# Changes to a nanobody designed against HslU

The target was the Pseudomonas ATP-dependent hsl protease ATP-binding subunit HslU (ATP-binding protein LapA).

Target sequence, possibly a single domain: MSKIASPVSQARDSYELVGRRIQRLIAAPGVQKVQVVTVARNDDESPEAWQQVLQEIEDTSGVRMERLESGAVRIGWREYCEA

Starting nanobody, numbered sequentially along the chain: QVKLEESGGGSVQTGGSLRLTCAASGRTSSRKIMGWFRQAPGKEREFVSGINFRFGDTGYADSVKGRFTISRDNAKNTVDLQMNSLKPEDTAIYYCAASNGIIIMENEEFYNYWGQGTQVTVSS

The predicted pose of the binder on its target:
């Protein structure tokens, strides 16, 4: 009998997958200069993990988040938010 | 309260190496972002490097990429910054900083806790 990861373990792995990917997108030099990035969930990412990461980012002081019609999310901070 | 204490600063010649350590103490309830900023005389404080305790992901300013390495010790709640191939331009006060967020941010306003700084001087 083969074993697969439990639903809890898979959910945590999905959360870290999403968080790491968004971290790398935000860290991009162009993004750091304009202080805004638009991100969308990848097909291989759990919708639940996606929403949890977005909620935790939105809870960060100084960050503004806008949901777009496509389902993508625009995350902005600092100079972007002050305009 | 979180208290951050830097150590390992000093003087070194161009091409030399230094290793900075930041120890965090006090109340911490979750995994955090920690990072290093620096401020040269007459300049604004700038991001150097950061590490995400949860994911282990790291970030570096372009000016130090390939020369500096950030690492962590979760058991001791410390981070180190290994600085190799040092240049006079790296001369600055280096500050440890910590954030309650889950993403490494380069803007200093996202960091809630700051150390007192340690001087790094790189001579010709």
């Amino acid at each position: 009998m083969s074993k697969i990861a439990s639903p809890v373990s898979q959910a945590r792995d999905s959360y870290e997958l999403v968080g790491r990917r968004i971290q790398r997108l935000i860290a991009a030099p162009g993004v750091q200069k304009v202080q805004v990035v638009t991100v969308a969930r990848n097909d291989d990412e759990s919708p639940e993990a996606w929403q949890q990461v977005l909620q935790e980012i939105e809870d960060t002081s100084g960050v503004r988040m806008e949901r777009l019609e496509s389902g993508a999310v625009r995350i902005g901070w600092r100079e972007y938010c002050e305009a | 309260q979180v208290k951050l204490e830097e150590s390992g600063g000093g003087s070194v010649q161009t091409g030399g190496s230094l290793r900075l350590t930041c120890a965090a103490s006090g109340r911490t309830s979750s995994r955090k972002i920690m990072g290093w900023f620096r401020q040269a005389p007459g300049k604004e404080r700038e991001f150097v490097s950061g590490i995400n305790f949860r994911f282990g992901d790291t970030g570096y300013a372009d000016s130090v990429k390939g020369r500096f390495t950030i690492s962590r010790d979760n058991a001791k709640n410390t981070v180190d910054l290994q600085m190799n191939s040092l240049k006079p331009e790296d001369t600055a006060i280096y500050y440890c900083a910590a954030s309650n967020g889950i993403i490494i941010m380069e803007n200093e306003e996202f960091y809630n806790y700051w150390g007192q700084g340690t001087q790094v001087t790189v001579s010709s």

Nobody measured binding here, so every structure and outcome below is a computed prediction.

1. The E109W mutant looked like a worse binder than the parent sequence in the prediction. In the binder's CDR3, E109 had rested against target R78 and formed a salt bridge with it. Tryptophan removed the charge and added a bulky ring, and the model could no longer place the binder reliably.

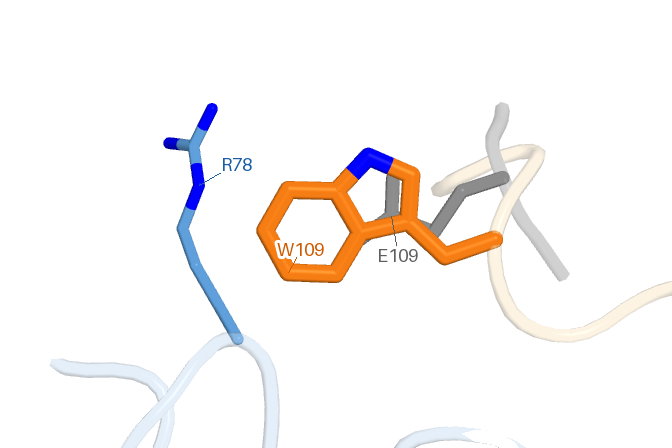
E109W beside target R78, with the old side chain in gray, the new one in orange and the target in blue. Here and below, any dashes link polar atoms that lie close in one sampled model; the text counts only contacts that most of the models share.

2. Here's what G101L did to this binder: it lowered predicted affinity. This CDR3 glycine had only grazed target T60, and the mutant had no dependable bound structure. The loop may have needed glycine's backbone freedom, or lacked room for a leucine.

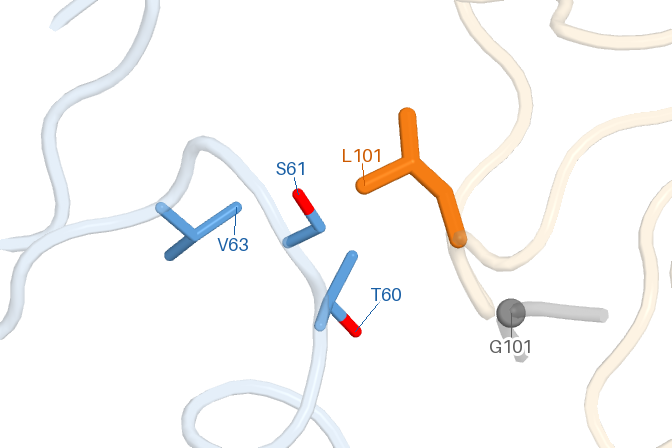
G101L with target T60, S61 and V63.

3. The F55Y mutant, built from the parent sequence, was predicted to be the weaker binder. F55 in CDR2 had lain against Y15, E16, G19 and R20 of a target helix, with a backbone hydrogen bond to R20. The mutant's placement was uncertain, but the added hydroxyl may have been hard to accommodate against that helix.

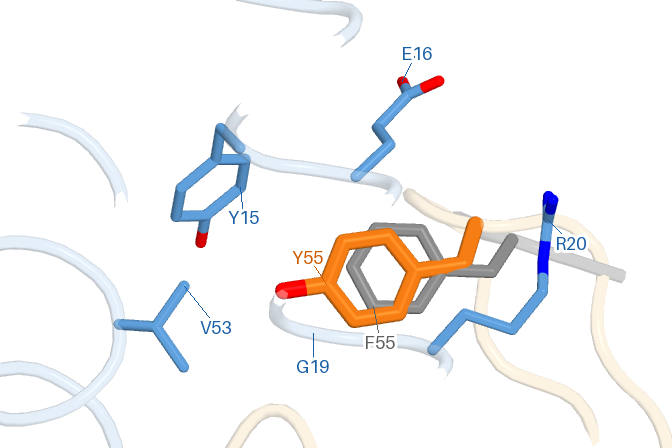
F55Y with target Y15, E16, G19, R20 and V53.

4. The F55R change roughly spared predicted affinity. Of the phenylalanine's contacts, arginine kept only target G19, and binder D57 lost its salt bridge to target R24. Those losses did not explain the even result. With no gain, F55 stayed.

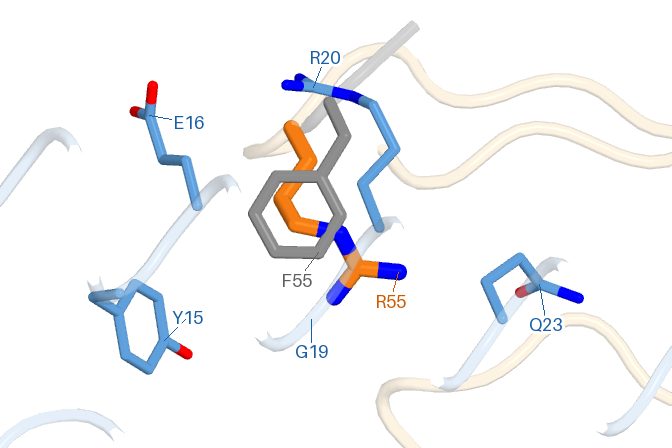
F55R with target Y15, E16, G19, R20 and Q23.

5. When the binder took on R54M, the result was about the same computed binding. Methionine at this CDR2 position leaned on target Y15 as arginine had, suggesting that the contact did not need a positive charge. The change was not kept.

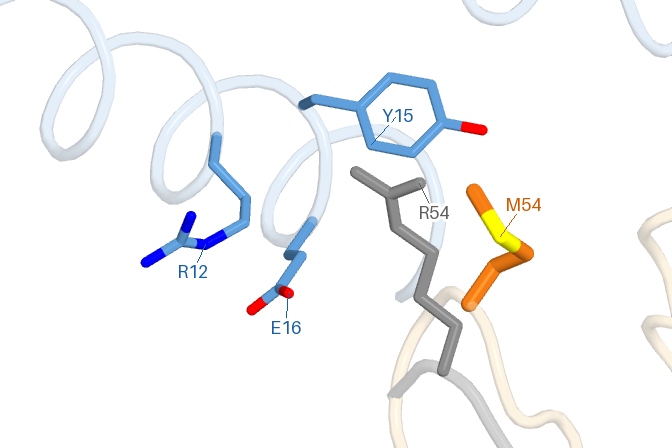
R54M near target R12, Y15 and E16.

6. With E109Y, the mutant ranked below the parent sequence in predicted binding. A large, neutral aromatic again replaced the glutamate that had paired with target R78, and no trustworthy complex emerged. Such rings may have fitted poorly beside that arginine.

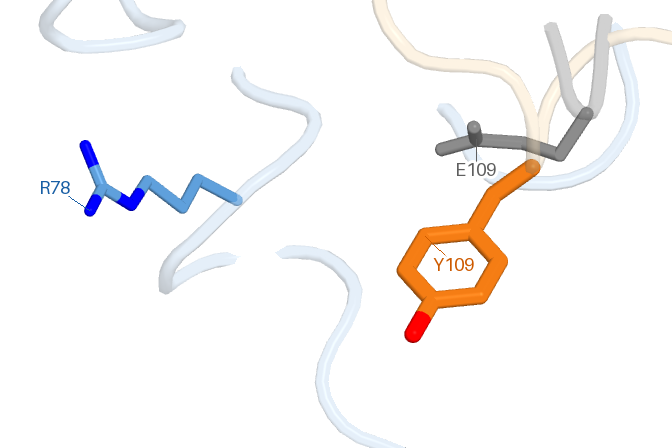
E109Y beside target R78.

7. The R54N mutant looked like a better binder than the parent sequence in the model. The shorter asparagine still touched target Y15 and added a hydrogen bond to it, a plausible source of the gain. Binder F55 also reached target V53, while binder D57 lost its salt bridge to target R20. This mutant became the parent sequence.

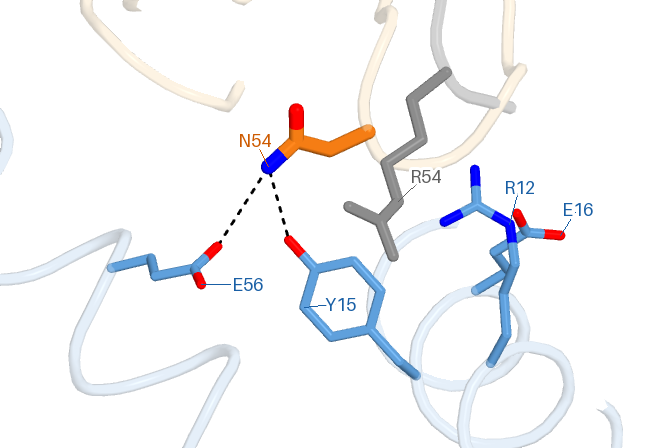
R54N near target R12, Y15, E16 and E56.

8. Here's what F110E did: it reduced computed affinity. In the parent sequence, F110 of CDR3 had sat against target G62 and W77. The mutant could not be placed with confidence, but putting a carboxylate against a largely nonpolar surface probably cost hydration without offering a charged partner in return.

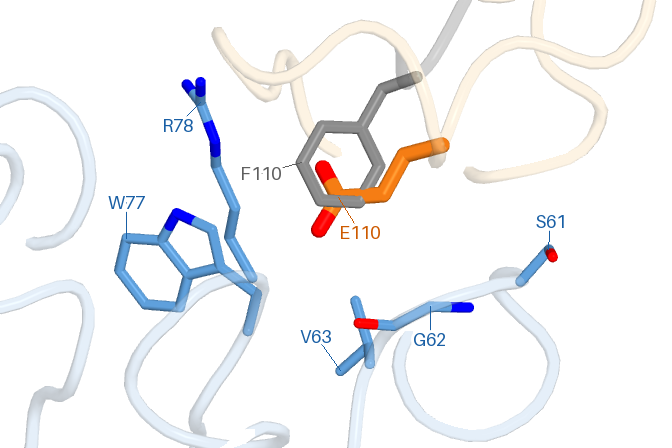
F110E with target S61, G62, V63, W77 and R78.

9. The I104L mutant was built from the parent sequence and was modelled as the stronger binder. This CDR3 residue stopped packing against target Q23 but kept its backbone hydrogen bond to it. Binder N52 gained a hydrogen bond to Q23, binder F55 traded target V53 for E16 and R20, and binder N54 lost its contacts with target Y15. Moving the side chain's branch point may have let the neighboring CDR2 settle differently. I104L was carried forward with R54N.

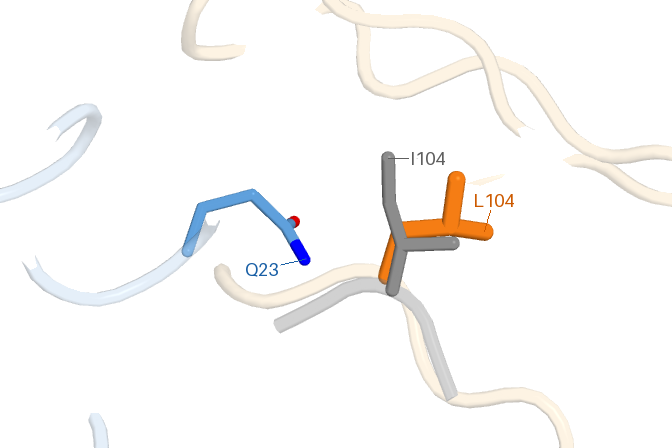
I104L beside target Q23.

10. The F55W change compromised predicted affinity. Tryptophan still covered target Y15, E16, G19 and R20, but the backbone hydrogen bond to R20 disappeared. So did the hydrogen bonds from binder N52 to target Q23 and from binder N107 to target W77, along with binder D57's contact with Q23. The larger ring may have nudged the binder out of position.

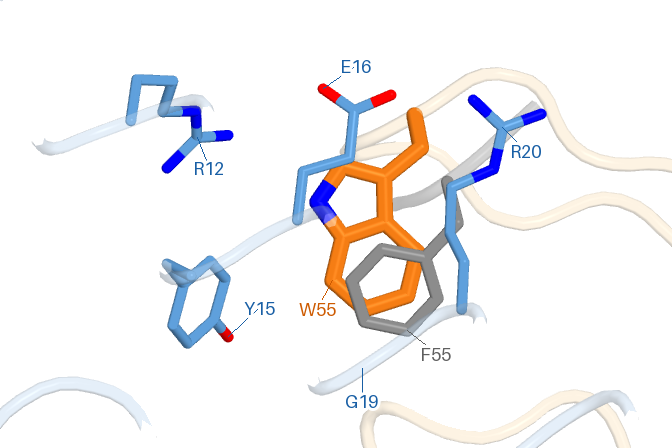
F55W with target R12, Y15, E16, G19 and R20.

11. Giving the binder E109N resulted in weaker modelled binding. Glutamate had paired with target R78, whereas the shorter, neutral asparagine found no lasting partner. Binder N107 also let go of target W77 and R78, suggesting that this stretch of CDR3 had loosened.

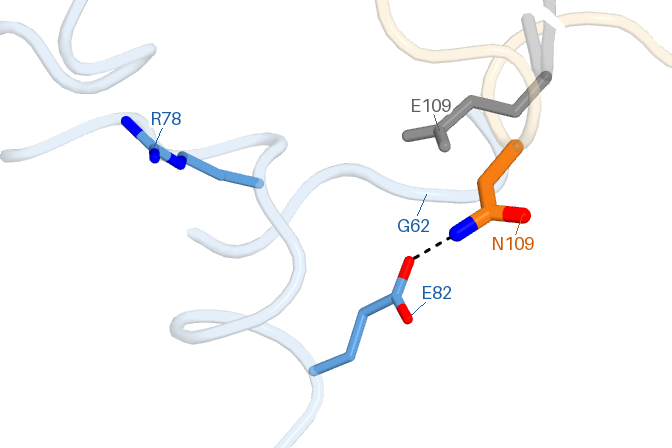
E109N near target G62, R78 and E82.

12. With F55P, the mutant ranked far below the parent sequence in predicted binding. Phenylalanine had covered the target helix around G19, and the proline version had no credible bound arrangement. Proline has little reach, lacks a backbone NH and restricts the chain, so it probably distorted CDR2 as well as giving up those contacts.

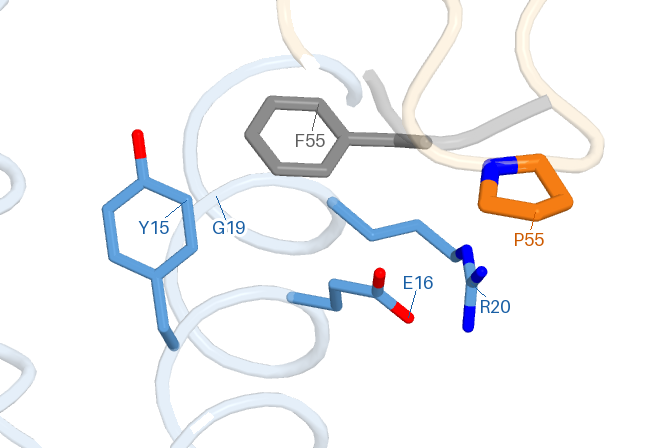
F55P with target Y15, E16, G19 and R20.

13. The F110Y mutant looked like a worse binder than the parent sequence in the computation. Phenylalanine had touched target T60, G62, V63 and W77, while tyrosine kept only T60 and V63. Binder M105 gained contact with V63, and binder N107 rested on W77 instead of hydrogen bonding to it. Binder E109 stopped packing against target R78 and approached the like-charged target E82. Accommodating the hydroxyl may have displaced the loop.

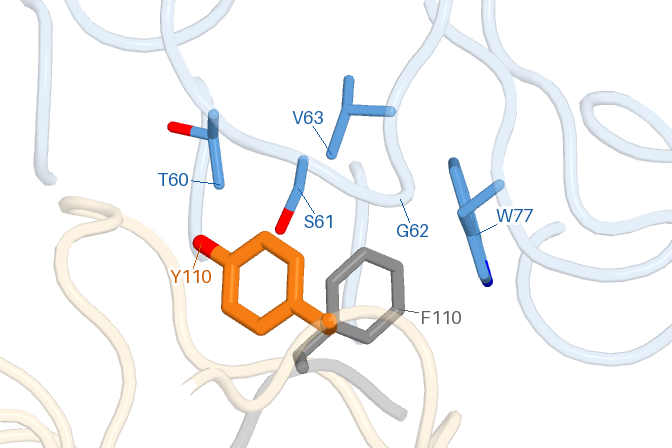
F110Y with target T60, S61, G62, V63 and W77.

14. Here's what F110W did to the binder: it lowered expected affinity. Tryptophan kept target T60 and V63 and reached target I26, I57 and I75, but left G62 and W77. Binder N107 lost its hold on target W77 and R78. The new hydrophobic contacts apparently did not repay the disruption around W77.

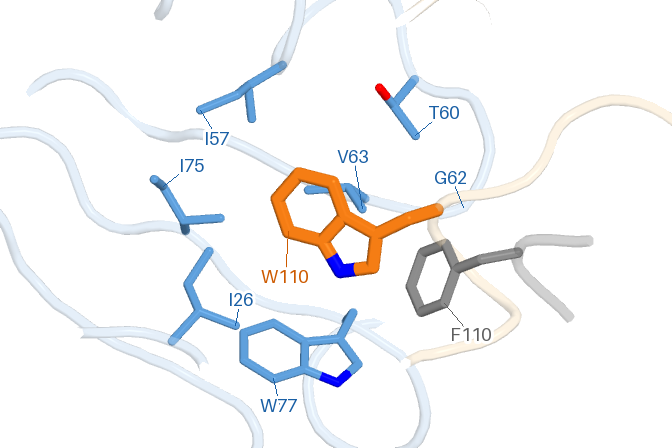
F110W with target I26, I57, T60, V63, I75 and W77.

15. The E109H mutant, made from the parent sequence, was predicted to be neither stronger nor weaker. Histidine gave up the salt bridge to target R78 and only brushed target E82, and binder N107 again lost target W77 and R78. The salt bridge therefore seemed dispensable, though the contacts did not explain why histidine fared better than asparagine. E109 stayed.

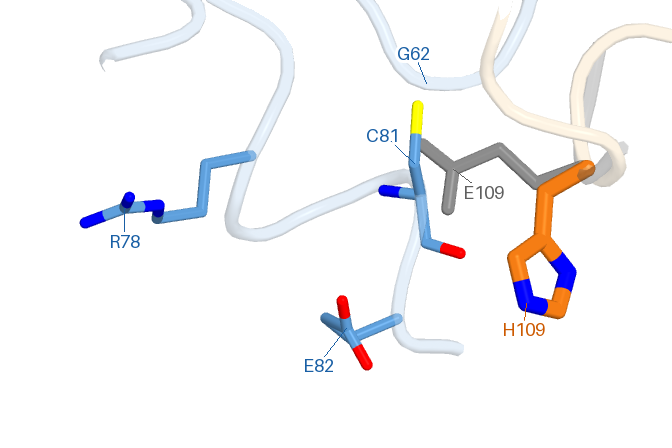
E109H near target G62, R78, C81 and E82.

16. The D57Y change boosted predicted affinity. This CDR2 aspartate had formed a salt bridge with target R20 and touched target Q23, whereas tyrosine lay against Q23 and R24. An aromatic face can pack well along glutamine and arginine side chains, which may have outweighed the lost ion pair. Binder F55 also lost target E16, and binder N107 lost target R78. D57Y joined the parent sequence.

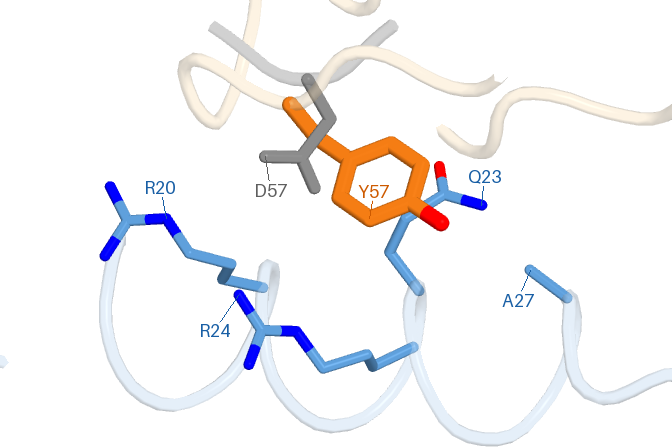
D57Y with target R20, Q23, R24 and A27.

17. When the binder took on E106P, the result was an improvement in modelled binding. This CDR3 glutamate had hardly reached target Q32, but proline packed against it, and binder N107 regained target R78. Proline may also have stiffened the loop in a suitable shape. The change was kept.

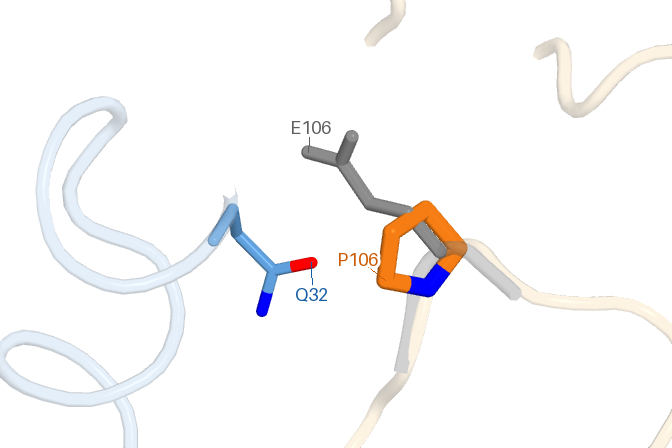
E106P beside target Q32.

The best design combined R54N, D57Y, I104L and E106P, and was predicted to bind far better than the starting nanobody.

Final sequence: QVKLEESGGGSVQTGGSLRLTCAASGRTSSRKIMGWFRQAPGKEREFVSGINFNFGYTGYADSVKGRFTISRDNAKNTVDLQMNSLKPEDTAIYYCAASNGIILMPNEEFYNYWGQGTQVTVSS

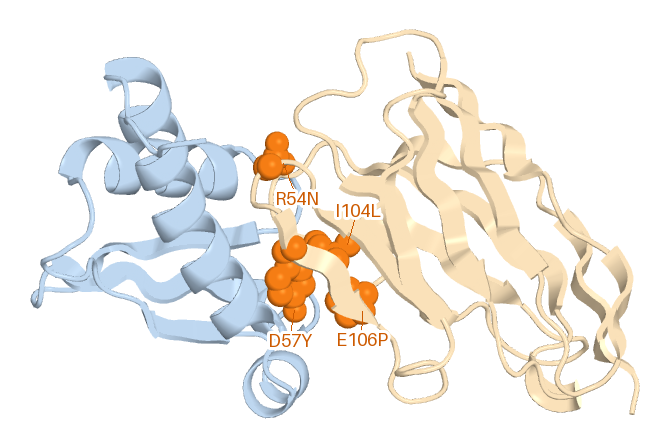
The final complex, with the target in pale blue, the binder in pale orange and the changed side chains as orange spheres.

In CDR2, the predictions favored aromatic side chains along the target helix, with binder F55 over target Y15, G19 and R20, and binder Y57 against target Q23 and R24. At binder position 55, arginine was tolerated, while tyrosine, tryptophan and especially proline were disfavored. Asparagine was preferred at 54, although its hydrogen bond to target Y15 did not persist. Target Q23 was a shared anchor for both loops, hydrogen bonding with binder N52 and the backbone of binder L104.

In CDR3, the favored design was largely hydrophobic. Binder I102, I103 and M105, which were never varied, covered a surface including target I26, I57 and W77. The predictions preferred glycine to leucine at binder position 101, leucine to isoleucine at 104, and proline at 106 against target Q32. Position 109 did best with glutamate, paired with target R78, or with histidine, and worse with tryptophan, tyrosine or asparagine. At 110, they favored plain phenylalanine against target V63 and W77, and penalized a negative charge, an added hydroxyl or a larger ring.